Designing a nanobody against a bacterial fluoroacetyl-CoA-specific thioesterase-like domain-containing protein

Target sequence: MSTNDLKPGLKAEIVTTVDDRLVVKHMGGDGVLSTPNMIGLMERAGIEAVQSHLPEGHTTVGFEVHVKHFGATPKGKKVTVRAELLEVDGRKLRFKVEAHDEDKKVGEGTHRRAIIAIQRKE

Starting nanobody (VHH): EVQLVESGGGLVQPGGSLTLSCAASGFPVSSYLMAWYRQAPGKKRELVAFIIEFDYTNYMDSVKGRFTISRDNAKNSVYLQMNSLRAEDTAVYYCAAIDIKTLEESWGQGTLVTVSS

All structures and binding outcomes below came from computed predictions, not measurements. Numbering is sequential along each chain, with no antibody scheme.

The site combined a helical face of the target (Gly40, Glu43, Arg44, Ile47, Glu48, Gln51) with strand residues (Thr59, Val61, Ile116) and a loop carrying Ile118 and Arg120. The starting binder laid CDR2 against the helix, reached Val61 and Ile116 with CDR3, and gathered its own Leu33, Leu47, Phe50 and Ile98 around target Ile118.

Mutations were always in the binder, and the residues named as contact partners belong to the target. Each variant was built on the best design so far, and only improvements were carried forward.

1. p.Phe54Thr + p.Asp55Gly shrank neighbouring CDR2 residues. Phe54 had rested on target Gly40 and Glu43 and made a backbone hydrogen bond to Arg44, which Asp55 only grazed. With these mutations, the binder's predicted hold loosened sharply. No reliable pose emerged, perhaps because ring packing was lost or glycine made the loop too flexible.

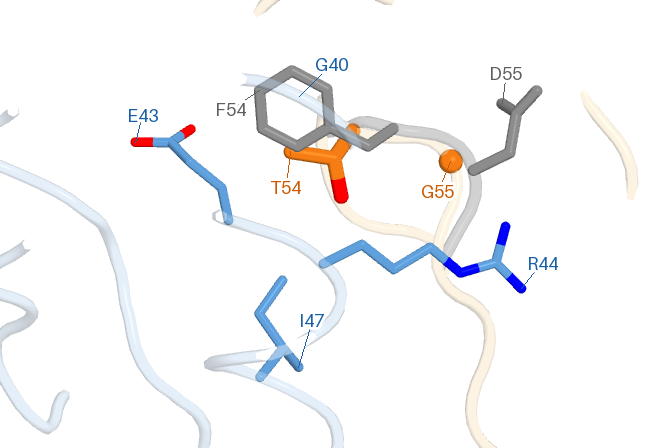
p.Phe54Thr + p.Asp55Gly overlaid on the earlier pose, with old side chains gray, new ones orange, and target Gly40, Glu43, Arg44 and Ile47 blue. Here and below, any dashes link polar atoms that lie close in one sampled model; only those that persist from model to model count as bonds in the text.

2. p.Phe50Lys + p.Phe54Arg put positive charges in place of rings that had touched target Thr59 and Ile118 (Phe50) and Gly40 and Glu43 (Phe54). Versus the best design so far, this variant was predicted to be a far weaker binder. Its placement was uncertain, and burying lysine against Ile118 may have been costly.

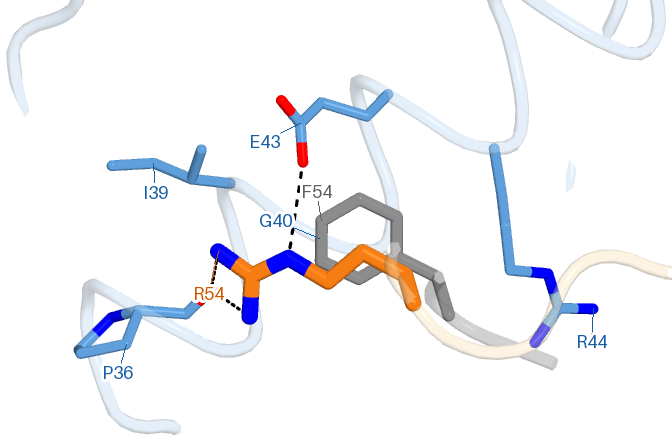
p.Phe54Arg near target Gly40, Glu43 and Arg44.

3. p.Phe50Ala + p.Phe54Lys replaced the same rings, taking them off target Thr59, Ile118 and the helix. Predicted target engagement was greatly reduced. The complex could not be modelled with confidence, though alanine plausibly left a gap beside Ile118.

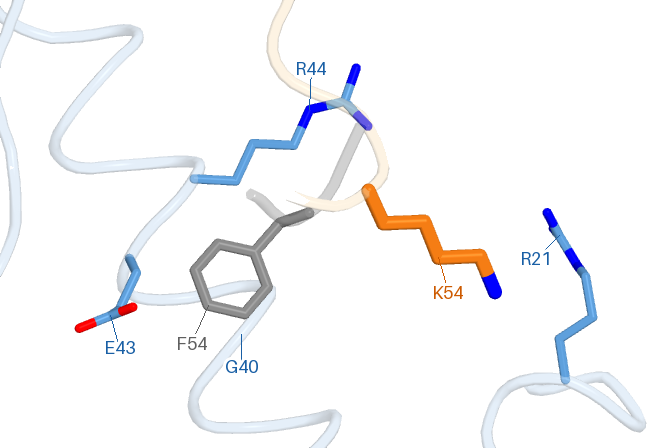
p.Phe54Lys overlaid on the earlier pose, near target Arg21, Glu43 and Arg44.

4. p.Asp55Ser + p.Tyr56Ile changed the aspartate grazing target Arg44 and the tyrosine lying across Ile47, Glu48 and Gln51. The model suggested that affinity stayed about where it was, so the starting design remained. Ile56 still touched Ile47 and Glu48. New contacts, including a backbone hydrogen bond from binder Asp61 to Glu56, may have offset losses such as the bond to Arg44.

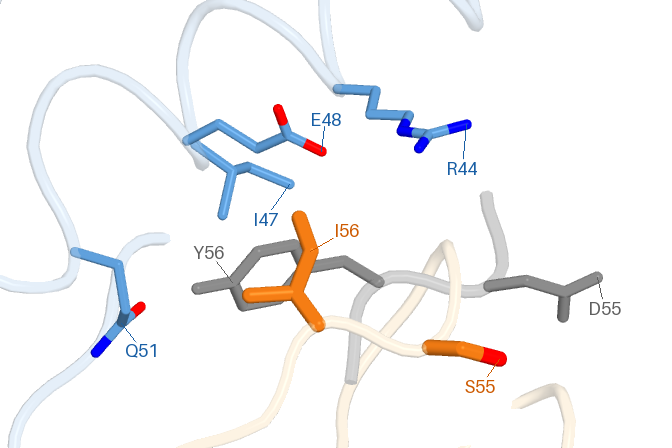
p.Asp55Ser + p.Tyr56Ile beside target Arg44, Ile47, Glu48 and Gln51.

5. p.Phe50Thr + p.Tyr56Phe + p.Ile100Val altered side chains resting on target Ile118, the helix and Val61, respectively. With them, the modelled hold became much looser. No dependable pose was found. Losing the Phe50 ring was the most drastic chemical change, but it was not tested alone.

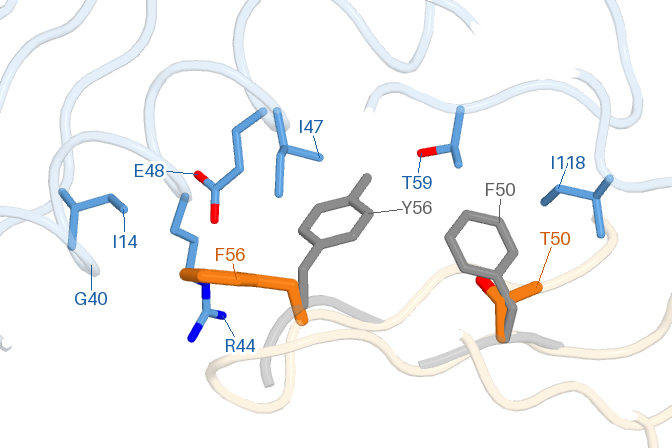
p.Phe50Thr + p.Tyr56Phe overlaid on the earlier pose, near target Ile47, Glu48, Thr59 and Ile118.

6. p.Phe54Arg + p.Tyr56Arg replaced both rings covering the target helix from Gly40 to Gln51. Against the best design so far, the variant was expected to bind far more weakly. Its position was unresolved, but arginines probably made poor substitutes for nonpolar packing and may have been repelled by target Arg44.

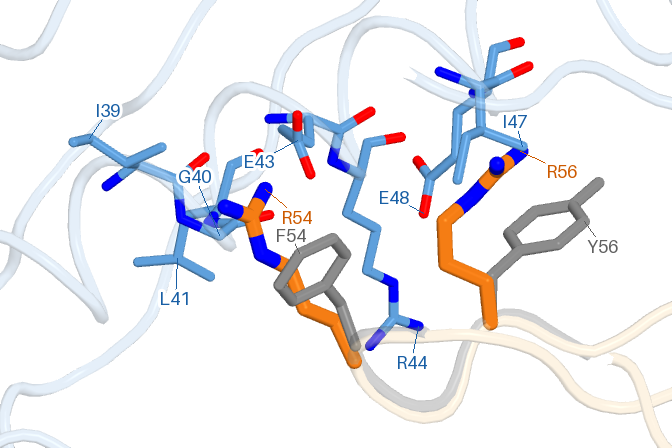
p.Phe54Arg + p.Tyr56Arg overlaid on the earlier pose, near target Glu43, Arg44, Ile47 and Glu48.

7. p.Phe50Gln + p.Tyr56Met put flexible chains where rings had met target Thr59 and Ile118, and Ile47, Glu48 and Gln51. Computed engagement fell steeply. There was no trustworthy pose. Since a nonaromatic residue had been tolerated at 56 in variant 4, the change at 50 seemed the likelier cause.

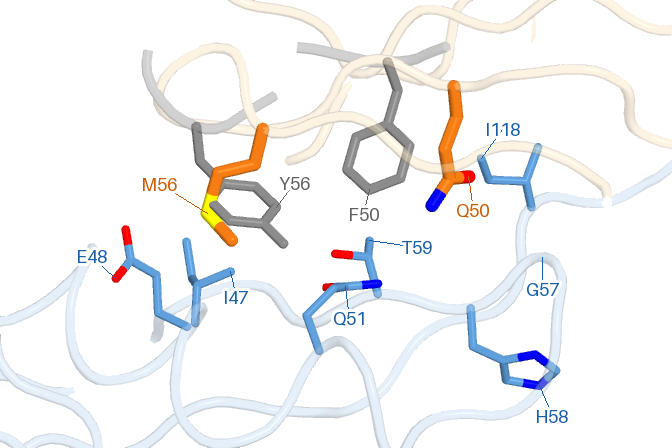
p.Phe50Gln + p.Tyr56Met among target Ile47, Gln51, Thr59 and Ile118.

8. p.Ile52Leu + p.Tyr56His changed two residues that both leaned on target Ile47. The model put affinity far lower than before. It could not place the binder reliably; possibly the smaller, more polar histidine covered Ile47 poorly.

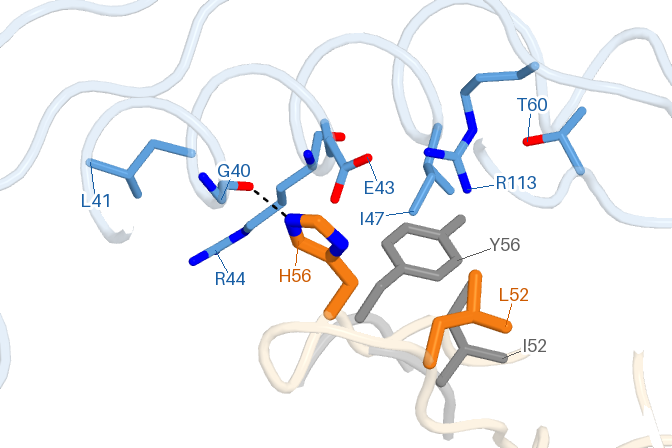
p.Ile52Leu + p.Tyr56His near target Arg44, Ile47 and Thr60.

9. p.Ile52Leu + p.Phe54Gln changed the isoleucine on target Ile47 and the ring on Gly40 and Glu43. With this pair, the predicted hold tightened, and both mutations were kept. Leu52 stayed on Ile47, while Gln54 hydrogen-bonded to Glu43 and lay along Arg44 and Ile47. Its amide probably suited the acidic partner. Elsewhere, binder Leu47 gained a backbone hydrogen bond to Gln119, and binder Glu105 a salt bridge with Arg120.

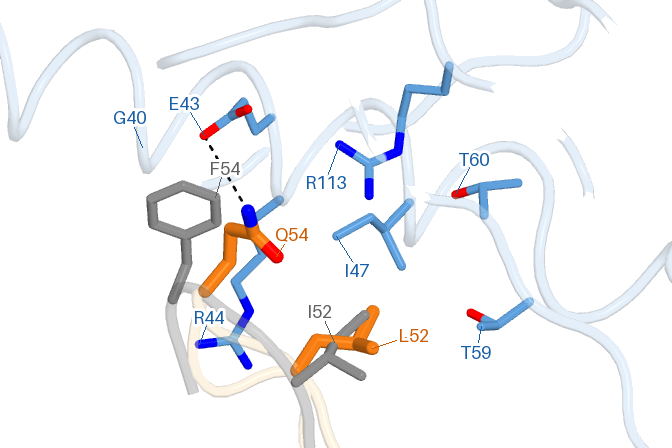
p.Ile52Leu + p.Phe54Gln beside target Gly40, Glu43, Arg44 and Ile47.

10. p.Leu52Gln + p.Tyr56Phe + p.Ile100Glu altered residues touching target Ile47, the Ile47 to Gln51 stretch, and Val61, respectively. Versus the best design so far, this was predicted to be the stronger binder, and all three were carried forward. Gln52 hydrogen-bonded to Thr59 and the Thr60 backbone, while Phe56 and Glu100 kept their predecessors' contacts. Polar anchoring to the strand was a plausible reason, although no mutation was isolated.

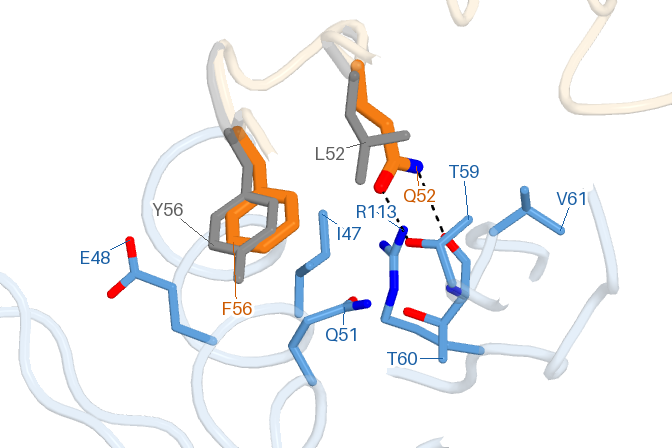
p.Leu52Gln + p.Tyr56Phe with target Ile47, Glu48, Gln51, Thr59 and Thr60.

11. p.Gln54Ile + p.Ile98Leu replaced the amide bonded to target Glu43 and a CDR3 residue resting on Ile118. Predicted engagement dropped greatly. Ile54 touched the same helix residues without the hydrogen bond, Leu98 only brushed Ile116 and Ile118, and binder Gln52 let go of Thr59. These losses may have added up.

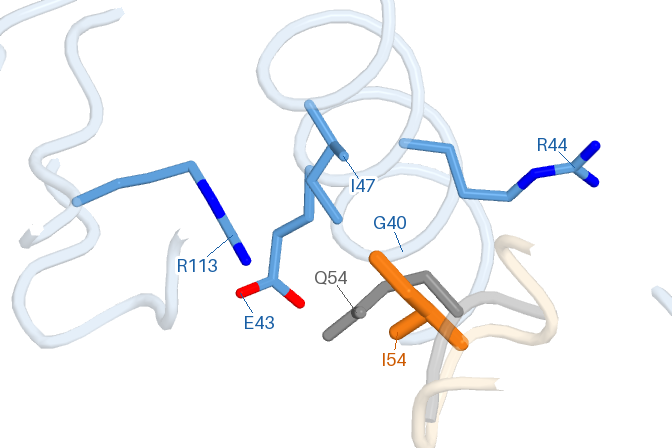
p.Gln54Ile near target Glu43, Arg44 and Ile47.

12. p.Gln52His + p.Gln54Asp changed the glutamines bonded to the target strand and to Glu43. The model suggested lower affinity than before. His52 bonded to Thr59 but not the Thr60 backbone, and binder Leu33 left Ile118. Asp54 brought a negative charge close to Glu43, which likely repelled it.

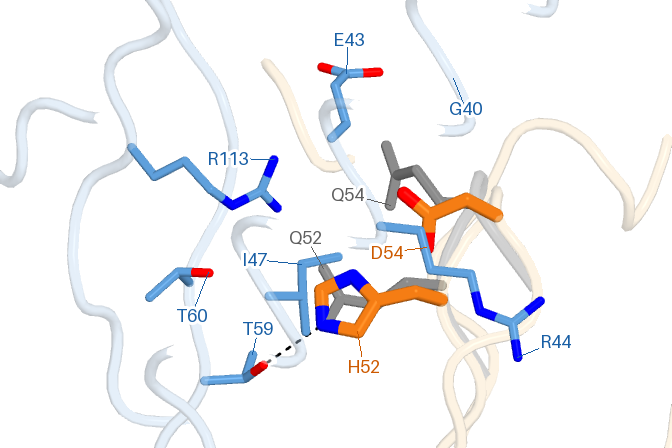
p.Gln52His + p.Gln54Asp near target Glu43, Arg44, Thr59 and Thr60.

13. p.Gln54Tyr + p.Glu100Trp put large rings at positions contacting target Glu43 and Val61. With them, the computed hold loosened. Tyr54 still hydrogen-bonded to Glu43 and Trp100 still met Val61, but binder Tyr37 lost Ile118 and binder Glu53 came near the like-charged Glu43. The added bulk may have shifted the binder.

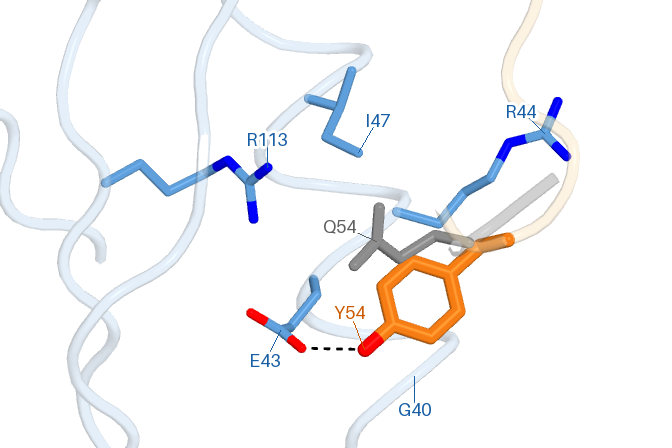
p.Gln54Tyr beside target Gly40, Glu43 and Arg44.

14. p.Phe56Tyr + p.Glu100Leu restored a hydroxyl to the ring on target Ile47, Glu48 and Gln51, and removed the charge beside Val61. Compared with the best design so far, the variant was expected to bind more weakly. Both positions kept their partners, and Tyr56 added Arg44, so their own contacts did not explain the result. Binder Tyr37 again left Ile118 and binder Glu53 approached Glu43, which may have mattered.

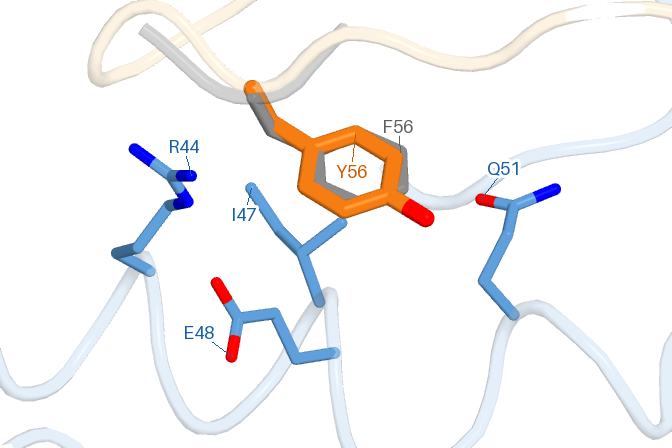
p.Phe56Tyr with target Arg44, Ile47, Glu48 and Gln51.

15. p.Phe50Trp + p.Phe56Asp + p.Ile98Val resized two side chains on target Ile118 and replaced the ring on Ile47, Glu48 and Gln51 with an acid. Modelled engagement was much reduced. No credible pose resulted. Crowding by Trp50 and repulsion between Asp56 and target Glu48 were both possible causes.

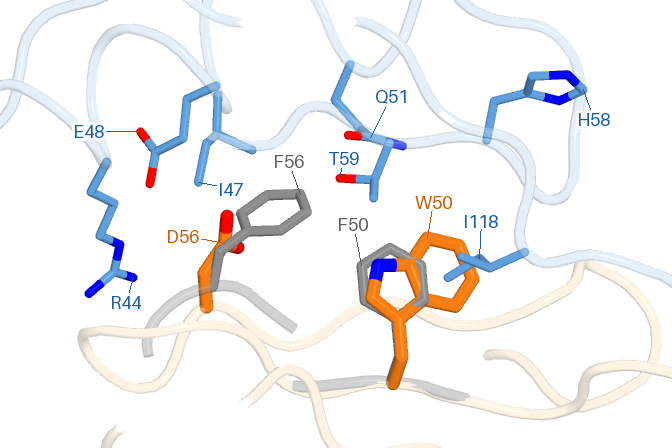
p.Phe50Trp + p.Phe56Asp overlaid on the earlier pose, near target Ile47, Glu48, Thr59 and Ile118.

16. p.Gln52Ile + p.Ile98Met + p.Glu105Met changed the amide bonded to target Thr59 and Thr60, the isoleucine on Ile118, and a glutamate that by then had no stable partner. The model suggested far lower affinity. The binding geometry was uncertain. Isoleucine could not reproduce the amide's bonds, but the starting design had docked with Ile52, so the methionines may have contributed.

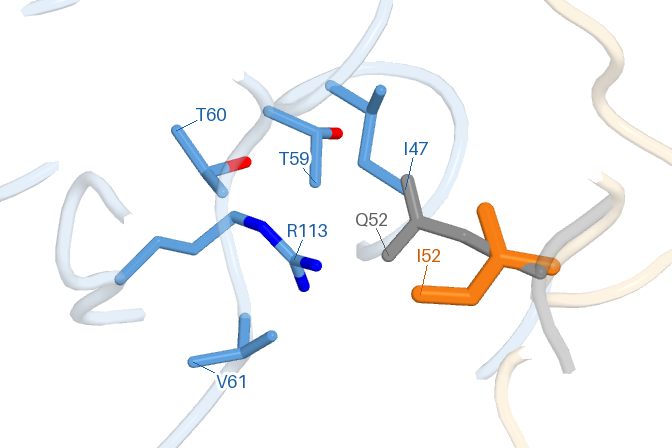
p.Gln52Ile overlaid on the earlier pose, near target Ile47, Thr59 and Thr60.

17. p.Phe50Tyr + p.Gln54Lys added a hydroxyl to the ring on target Thr59 and Ile118 and replaced the amide bonded to Glu43. With these mutations, the predicted hold slackened. Tyr50 kept its packing and hydrogen-bonded to Gln51 and Thr59. Lys54 touched only Gly40 and formed no salt bridge with Glu43, so lost helix contact may have outweighed the new bonds.

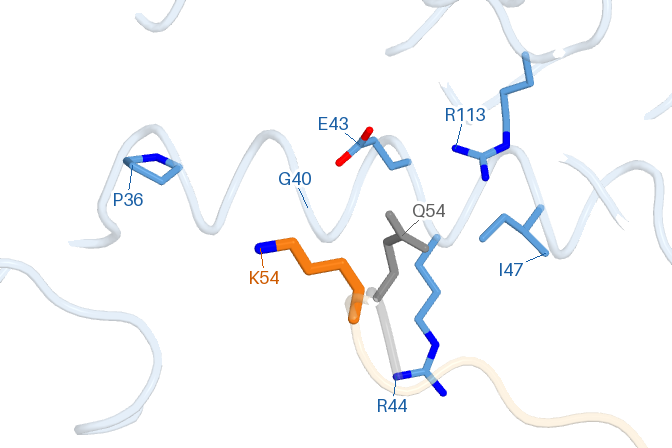
p.Gln54Lys near target Gly40, Glu43, Arg44 and Ile47.

18. p.Gln54Phe + p.Lys101Val replaced the glutamine on target Glu43, Arg44 and Ile47, and a CDR3 lysine without lasting contacts. Versus the best design so far, it was predicted to bind about equally well and was not kept. Phe54 reached Leu22, Asn37, Gly40 and Leu41, with a backbone hydrogen bond to Arg44. That packing may have been offset by losing the Glu43 bond and by binder Glu53 nearing the same acid.

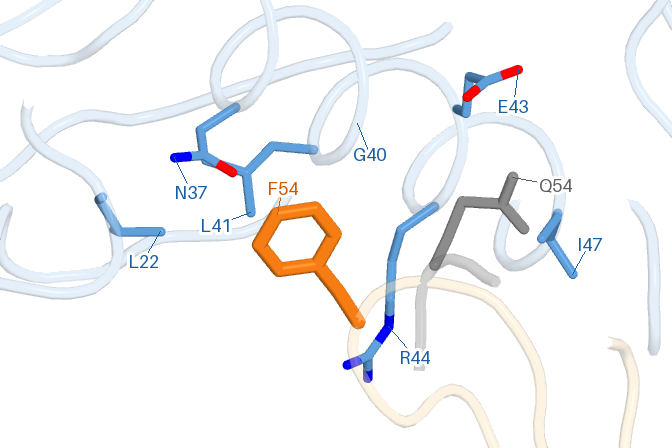
p.Gln54Phe among target Leu22, Asn37, Gly40, Leu41 and Arg44.

19. p.Glu53Gly + p.Gln54Ile removed an acid with no consistent target contact and replaced the glutamine bonded to Glu43. Predicted engagement improved, and both mutations were kept. Ile54 settled against Asn37, Gly40 and Leu41, with a backbone hydrogen bond to Arg44, and binder Gln52 gained packing on Ile47. Ile54 had missed this patch in variant 11, which retained Glu53 and also changed Ile98. Glycine may have let the loop turn toward it while removing a potential charge clash.

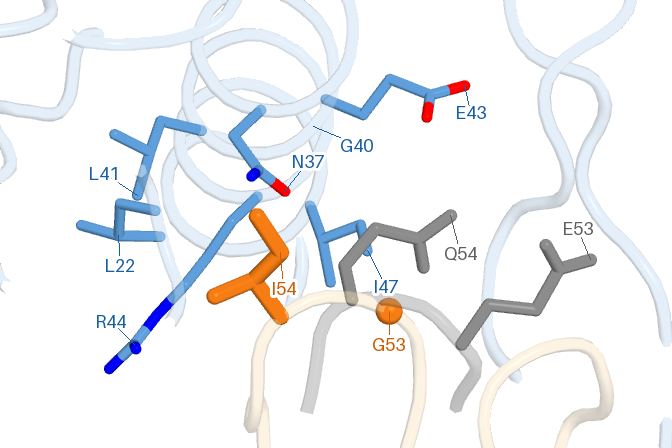
p.Glu53Gly + p.Gln54Ile with target Asn37, Gly40, Leu41, Glu43 and Arg44.

Variant 19 was the best design overall, with a confidently modelled interface and predicted binding far better than at the start. Relative to the starting nanobody, it carried p.Ile52Gln + p.Glu53Gly + p.Phe54Ile + p.Tyr56Phe + p.Ile100Glu.

Final sequence: EVQLVESGGGLVQPGGSLTLSCAASGFPVSSYLMAWYRQAPGKKRELVAFIQGIDFTNYMDSVKGRFTISRDNAKNSVYLQMNSLRAEDTAVYYCAAIDEKTLEESWGQGTLVTVSS

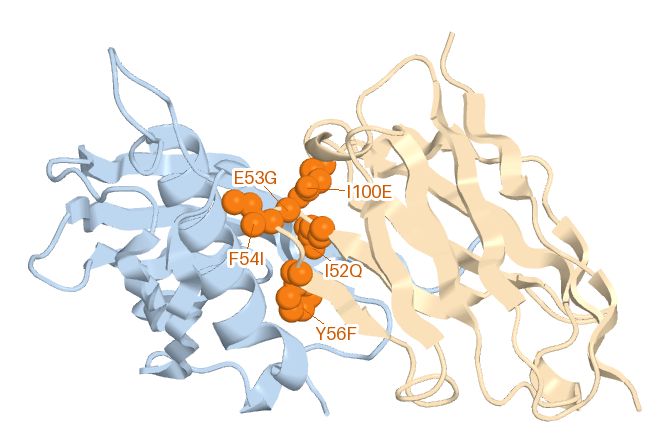
The whole final complex, with the target pale blue, the binder pale orange, and side chains that differ from the start as orange spheres.

The predictions favored a nonpolar cradle for target Ile118, formed by binder Leu33, Tyr37, Leu47, Phe50 and Ile98. Every variant that changed Phe50 or Ile98 fared worse, although each carried other mutations too. Along the target strands, they favored glutamine at 52, able to bond to both Thr59 and the Thr60 backbone. Binder Leu103 covered Ile116, and Glu100 touched Val61 with no clear role for its charge.

On the target helix, the predictions favored a hydrophobic residue at 56, with phenylalanine in the best design. Position 54 depended on context: it suited either a neutral amide facing Glu43, or isoleucine reaching Gly40 and Leu41 with glycine beside it at 53. They disfavored variants with charged residues at 50, 54 or 56, and hinted that binder acids should stay clear of target Glu43.